Client: The target is the long-chain acyl-CoA thioesterase FadM: MTEETALFEIRLKVRDYECDLQGIVNNANYQHYLEHARHEFLRSIGLSFADFHYRGIDFVVTRVEIDYKTPLTSGDSFTVSLNIKKEGVRWLFFQEIRNEKDGKLCVKGKVASVAVVNGRPKNCAEIDDVFNKILAERGSADSHS

The starting minibinder is: GISASEWARRMIEQAREYAESLAERARRIIEERGLDSLKVEVVVKVRDDDDNIIEEEVRPIEVEVA

A model of the two together, with the target as the first chain:
């Protein structure tokens, strides 16, 4: 078995005010769902954007790749899953939105972020150590045979 | 329902607004922290039922300290 389990997942529901006049969730709300999931992930592992900002560390999104396949509509329940990978000075978030009613993949996202520490983009040990610990814990679980 | 082409057009139009919003957030941070520059890029693809790309938009924005 080579499939990976998502590192983190939340369940959300489309609300009527998130839809355009035709009942289709607009692009900005898809970005909000993905961002919310990233924030909840960080909170679940003891990190806070606000706390880091106060300390002079900003985790800045520099690239977003979004692949839209199937729209969500008003009243749909869906999951937002998340995996991470380090690439250079950036952390990549790989996210999927799936409709619960049929399991269909609605959106794939790849979001690149970088830590800006005292005004400079660089590796940030405080972030790297936590993320690497989480990956090592998942890697240990995924590697048994 | 909405046609695939209409949905694709809407997603692309709204991606432009999102890219500008993301760049503005990055600009405020670089101004506060004295960062020299930062590139922000948004890539959007919309696919049909056969997984073919029917629309694609790439919006790179270079954010610099004034």
């Amino acid at each position: 078995m080579t499939e990976e389990t998502a590192l983190f997942e939340i369940r959300l529901k489309v609300r009527d005010y998130e839809c355009d006049l035709q009942g289709i969730v607009n692009n900005a709300n898809y970005q909000h769902y993905l961002e919310h999931a990233r924030h909840e992930f960080l909170r679940s592992i003891g990190l806070s954007f606000a706390d880091f900002h106060y300390r002079g560390i900003d985790f800045v999104v520099t690239r977003v790749e979004i692949d839209y396949k199937t729209p969500l509509t008003s009243g749909d329940s869906f999951t937002v899953s998340l995996n991470i990978k380090k690439e250079g000075v950036r952390w990549l978030f790989f996210q999927e939105i799936r409709n619960e009613k049929d399991g269909k993949l609605c959106v794939k996202g790849k979001v690149a972020s970088v830590a800006v520490v005292n005004g400079r983009p660089k590796n940030c040990a405080e972030i790297d150590d936590v993320f690497n610990k989480i990956l090592a814990e998942r890697g240990s679980a995924d590697s048994h045979s | 329902g909405i046609s695939a082409s209409e949905w694709a057009r809407r997603m692309i139009e709204q991606a432009r607004e999102y890219a500008e919003s993301l760049a503005e957030r990055a600009r405020r941070i670089i101004e506060e922290r004295g960062l020299d520059s930062l590139k922000v890029e948004v890539v959007v693809k919309v696919r049909d039922d056969d997984d073919n790309i029917i629309e694609e938009e790439v919006r790179p924005i270079e954010v610099e300290v004034a």

Where do they meet?

Consultant: Every structure and outcome here is a computational prediction, with no assay behind it. The binder's first strand, from E41 to R47, pairs backbone to backbone with target residues T62 to Y68. Its helix lies alongside, with W7 and M11 against target Y68 at one end, and I29 and R33 beside target D58 at the other. This design is the baseline until a mutant beats it.

Client: What is the verdict on D36T?

Consultant: Neutral, by prediction, so the baseline stays. Binder D36, in a loop, forms a salt bridge with target R120, while threonine finds no lasting partner. That bridge apparently contributes little.

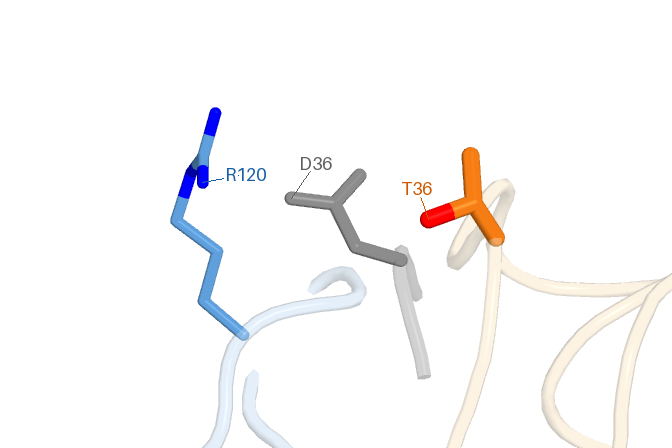
D36T beside target R120, with the old side chain in gray, the new one in orange and the target's residue in blue. Throughout, dashed lines are the polar contacts of just the one model drawn; the text goes by what most predictions agree on, which may be fewer bonds.

Client: What happens to binding with R33Y+V42A+D51Y?

Consultant: It is predicted to deteriorate sharply. In the baseline, binder R33 hydrogen-bonds to target H53 and pairs with D58, strand residue V42 grazes target V64, and loop residue D51 pairs with target K69. The mutant cannot be placed reliably on the target. Removing salt bridges at both ends of the site is a plausible cause, but no substitution is isolated.

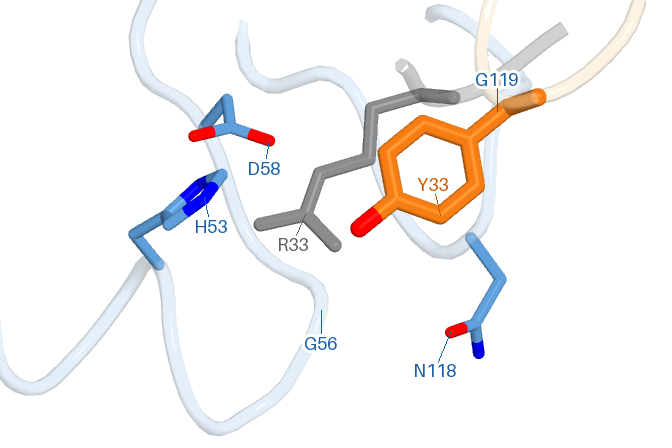
R33Y with target H53, G56, D58, N118 and G119.

Client: Can I29M out-bind the baseline?

Consultant: No, it is predicted to fall short. Methionine rests against target D58 and V60, as isoleucine does. Binder R33 gains packing with target H53, but binder L38 loses target T62. The longer, more flexible side chain may fit this helix position less neatly.

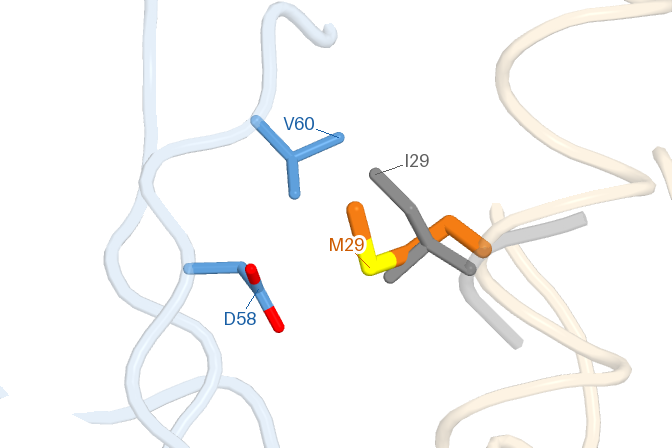
I29M with target D58 and V60.

Client: How does K39F affect affinity?

Consultant: It has no discernible effect on predicted affinity. Lysine and phenylalanine both merely brush target T62 from this strand position, so the ring seems to have little to engage.

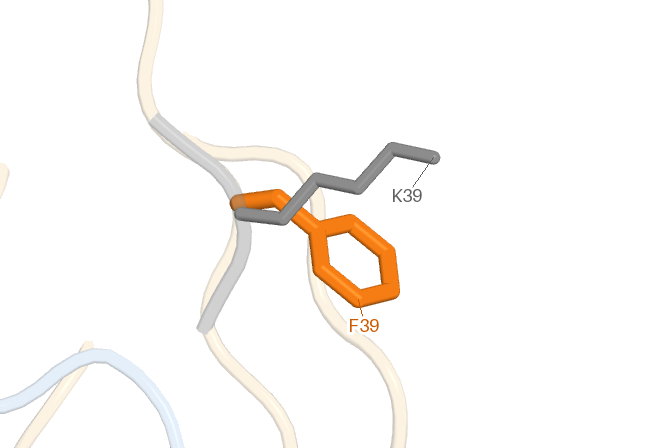
K39F, with no target residue near enough to be drawn.

Client: Does E6M+I29A+V40R represent an improvement?

Consultant: No, a large predicted regression, with no dependable bound arrangement. In the baseline, helix residue E6 has no steady target contact, I29 covers target D58 and V60, and V40 lies at the fringe of target V61 and T62. Alanine could leave a hollow, and arginine could crowd the strand, but their effects cannot be separated.

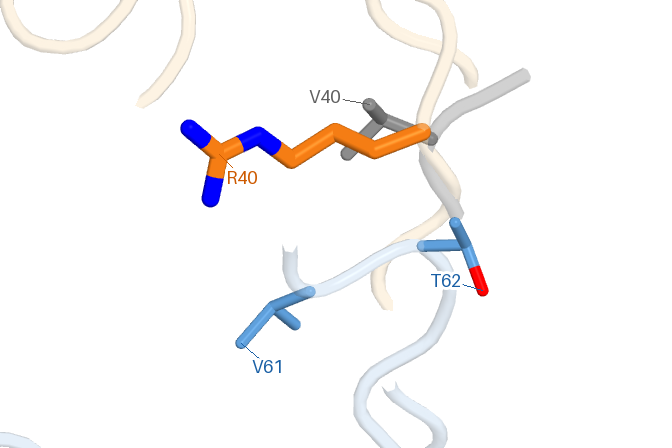
V40R with target V61 and T62.

Client: Is A15Y an upgrade?

Consultant: No, it is a predicted downgrade. Both alanine and tyrosine make only glancing contact with target N27, so the contacts do not explain the loss. This helix position may lack room for a ring.

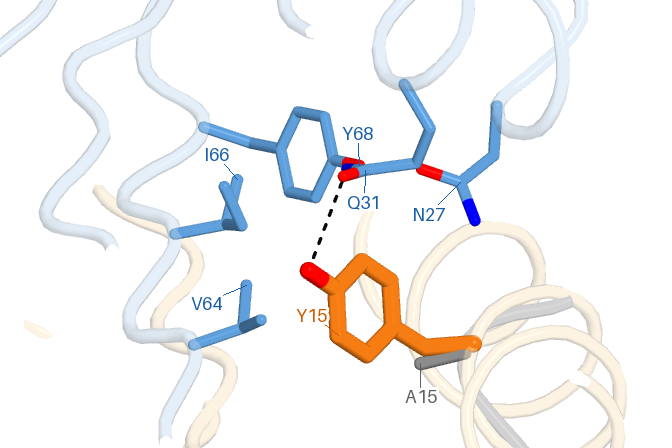
A15Y with target N27, Q31, V64, I66 and Y68.

Client: And the verdict on A15D+I29R?

Consultant: Detrimental, as modelled. Binder D15 gains a hydrogen bond to target Q31, and R29 a salt bridge with target D58, but position 29 lets go of target V60. Binder Y18 trades target V64 for a hydrogen bond to E35, and binder V44 reaches target I66. The added polar contacts may not repay the lost hydrophobic packing.

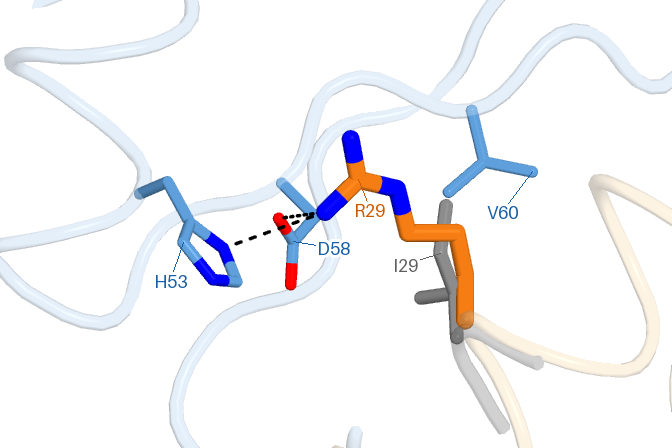
I29R with target H53, D58 and V60.

Client: What happens when the binder carries M11I?

Consultant: Binding is predicted to improve, and this mutant becomes the baseline. Isoleucine keeps methionine's contacts with target N27 and Y68 and gives up Y30, while binder Y18 gains target I66. A compact, branched side chain may let the helix settle better against the target's strand.

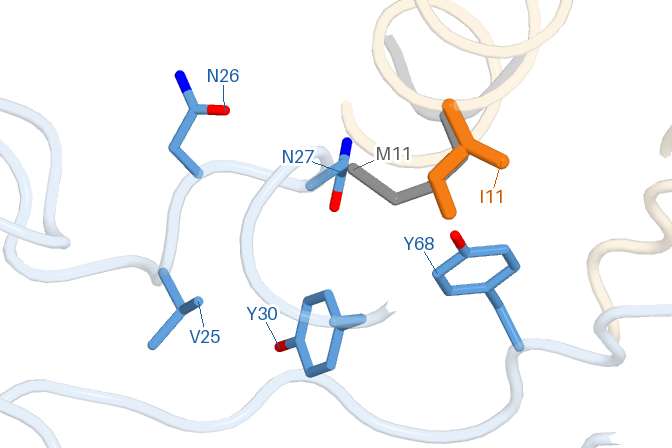
M11I with target V25, N26, N27, Y30 and Y68.

Client: Can E32Q+L38F+E41D out-bind that baseline?

Consultant: No, it falls far short in the prediction. Helix position 32 still skims target H53, F38 meets target V60 and T62 as leucine does, and D41 keeps both the strand pairing and the salt bridge with target R63. Binder L35 loses target P121, but the contacts hardly account for so large a drop.

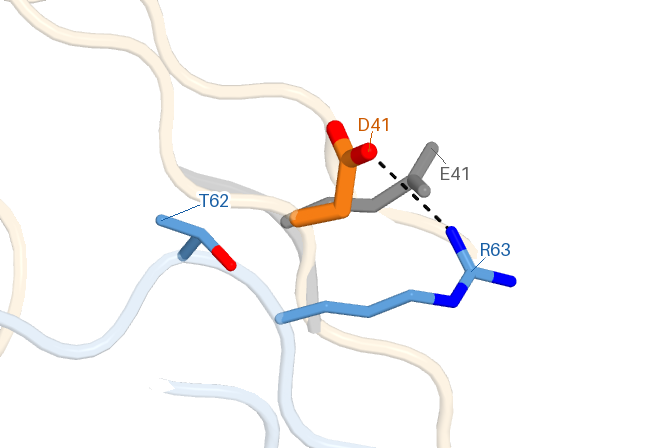
E41D with target T62 and R63.

Client: What does K45R do to affinity?

Consultant: Predicted affinity increases, and R45 is carried forward. This strand position keeps its backbone bonds to target I66 and Y68 and its packing against D67, and adds salt bridges with target E65 and D67. Arginine's broad guanidinium group can span neighboring carboxylates, which likely outweighs the like charge of nearby target R63.

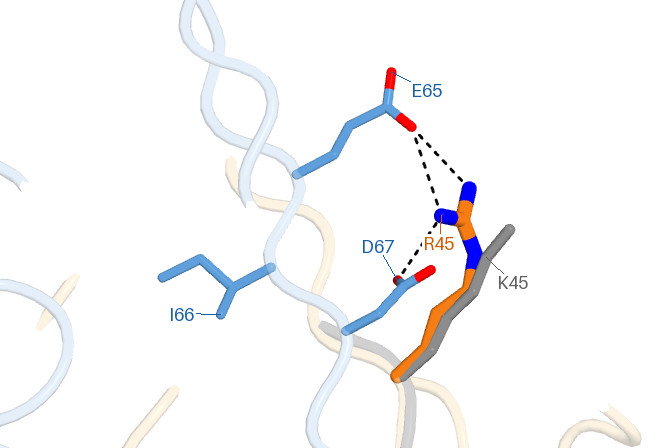
K45R with target E65, I66 and D67.

Client: Is R33H+K39L+R47Y an improvement?

Consultant: Yes, a predicted improvement, and all three join the baseline. At the helix end, H33 leaves target H53 and G56, exchanges the D58 salt bridge for a hydrogen bond, and reaches target V116 and the backbone of G119. Binder L35 loses that glycine, and binder E32 now sits near the like charge of target D58.

On the strand, L39 only grazes target T62, as before. Y47 keeps the backbone pairing with target Y68, swaps its D67 salt bridge for a hydrogen bond, and lies against target K69. An uncharged ring may suit a spot between opposite charges, though the credit belongs to the set.

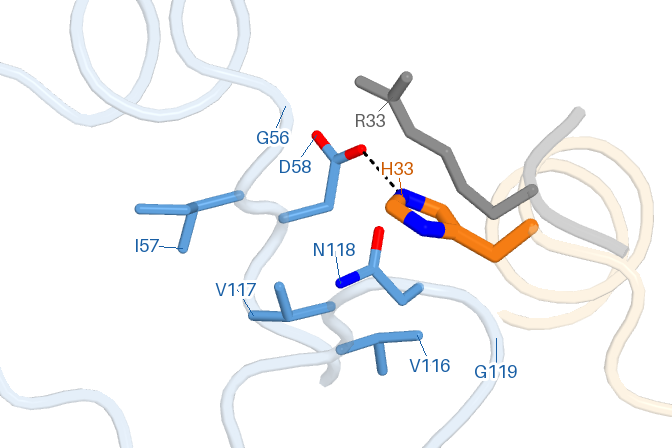
R33H with target G56 to D58 and V116 to G119.

Client: Is I29H an upgrade over the baseline?

Consultant: No, it is a steep predicted downgrade. Histidine still touches target D58 and V60 but loses V116. Binder H33 also loses target V116, and binder L38 loses target V60. A flat, polar ring seems to disturb this whole hydrophobic cluster.

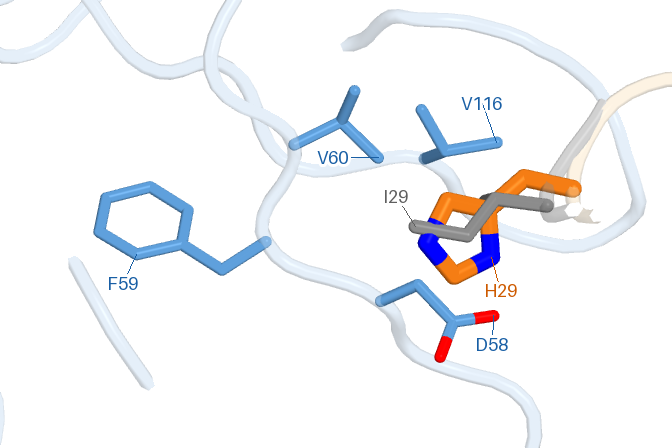
I29H with target D58, F59, V60 and V116.

Client: What is the verdict on I2L+R45I?

Consultant: Strongly detrimental, by prediction. Loop position 2 touches target I24 either way. I45 keeps the backbone pairing but forfeits the salt bridges with target E65 and D67. Binder Y47 loses its hydrogen bond to target D67, while H33 gains one to target G119. Leaving the acidic patch without a positive partner is the likelier cause, though I2L may contribute.

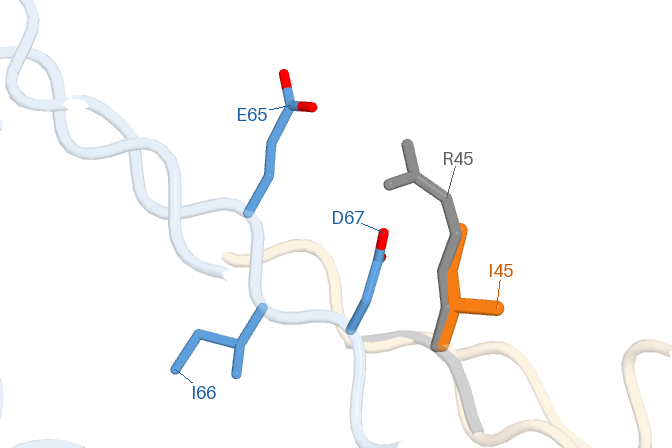
R45I with target E65, I66 and D67.

Client: What happens to binding with L35M+V44L?

Consultant: It is expected to improve, making this the new baseline. In the loop, M35 keeps target P121 and adds V116. On the strand, L44 keeps target Y68 and adds I66. Binder W7 and V46 gain target Y30 and Y68 respectively, while binder L22 loses target V61. The longer hydrophobic side chains plausibly fill spare room, but their shares are unknown.

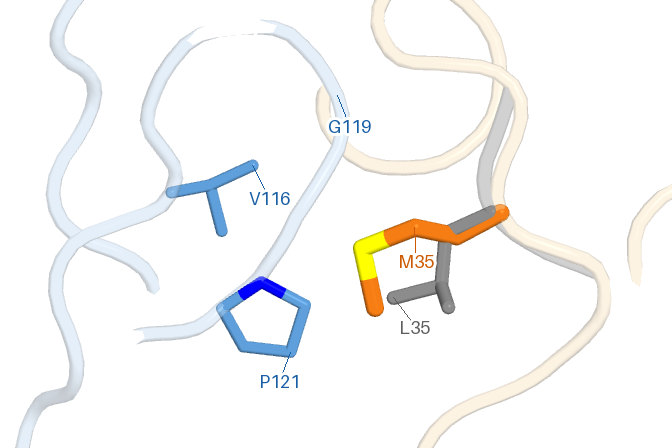
L35M with target V116, G119 and P121.

Client: Can Q14G+V58E out-bind it?

Consultant: No, its computed binding falls short. Binder position 58, on the second strand, has no steady target contact in either form. Q14 lightly touches target N26, N27 and A28, and glycine only the latter two. Binder W7 loses a hydrogen bond to target N27, and Y18 shifts from target V64 and I66 to H32 and E35, although L22 regains target V61. Glycine may loosen the helix.

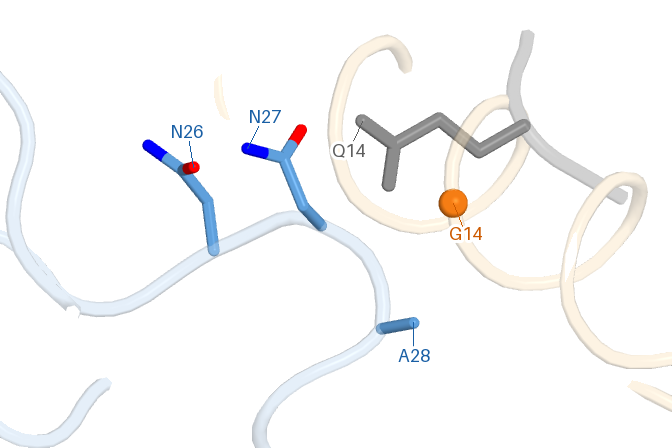
Q14G with target N26, N27 and A28.

Client: How does M35L+V40I+E41K affect affinity?

Consultant: Predicted affinity decreases. Binder L35 trades target V116 for G119, and I40 sits more firmly against target T62. K41 retains the backbone pairing, but puts a positive charge beside target R63 where glutamate makes a salt bridge. Repulsion is a reasonable suspect, as is the altered loop packing.

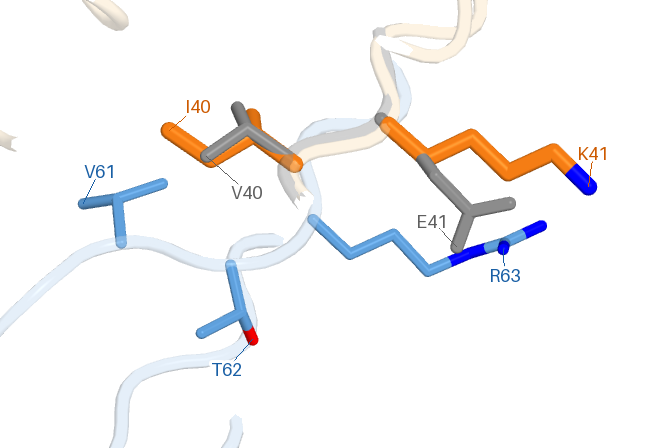
E41K and V40I with target V61, T62 and R63.

Client: Does E13A+I29V improve binding?

Consultant: No, predicted binding is neither better nor worse. Helix position 13 has no lasting target contact before or after. V29 keeps target D58 and V60 and picks up V116, while binder L38 loses target V60, perhaps an even exchange.

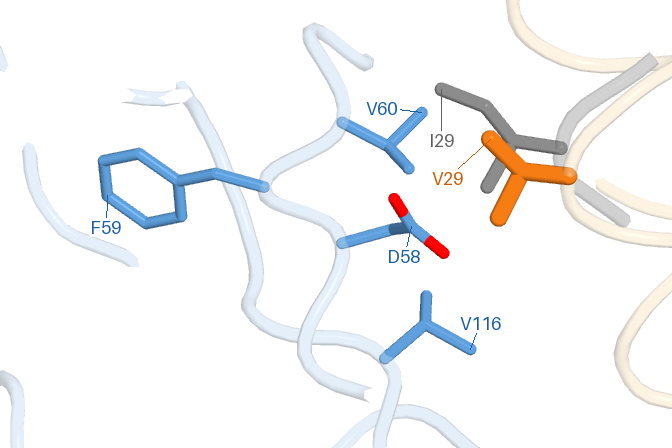
I29V with target D58, F59, V60 and V116.

Client: Is I29V alone an upgrade?

Consultant: No, it is a predicted sideways move, so isoleucine stays. Valine again adds target V116 to D58 and V60. Like isoleucine, it is hydrophobic and branches close to the backbone, which may be why it is tolerated where methionine and histidine are not.

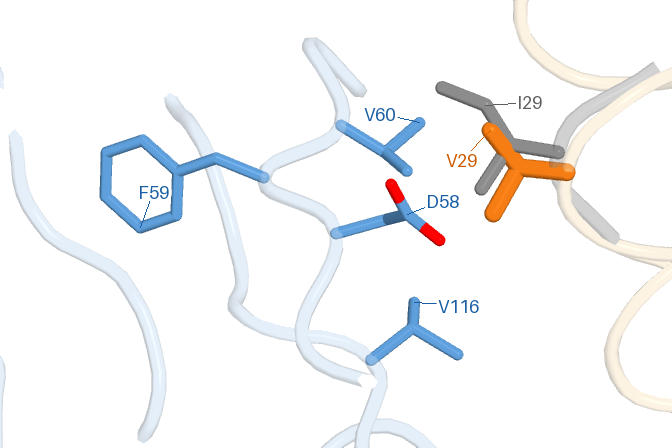
I29V beside target D58, F59, V60 and V116.

Client: Which design is best overall?

Consultant: The one carrying M11I+R33H+L35M+K39L+V44L+K45R+R47Y. It is predicted to bind far better than the start, with a confidently modelled interface. Its sequence is: GISASEWARRIIEQAREYAESLAERARRIIEEHGMDSLLVEVVLRVYDDDDNIIEEEVRPIEVEVA

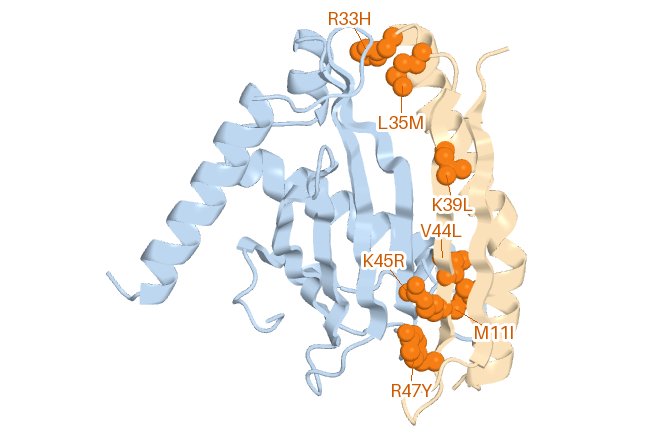
The final complex, with the target in pale blue, the binder in pale orange and the side chains that differ from the start as orange spheres.

Client: What does this target want from a binder?

Consultant: The predictions favor a strand paired along target T62 to Y68, with charges to match: binder E41 opposite target R63, R45 across target E65 and D67, and loop residue D51 near target K69. Of these, only arginine at 45 is supported by a lone substitution.

They also favor closely fitted hydrophobic side chains. Binder W7, I11, Y18 and L44 cover the surface around target V64, I66 and Y68, and position 29 does best with isoleucine or valine against target V60. Binder H33 and M35 near target V116, and Y47 against target D67 and K69, are favored as parts of combinations, as is L44. Binder positions 13, 36 and 39 tolerate the substitutions tried.

The predictions argue against methionine or histidine at binder position 29 and tyrosine at 15. Less certainly, because these come with other substitutions, they discourage alanine or arginine at 29, glycine at 14, lysine at 41 and losing the positive charge at 45. An added salt bridge appears most useful when the hydrophobic packing around it stays intact.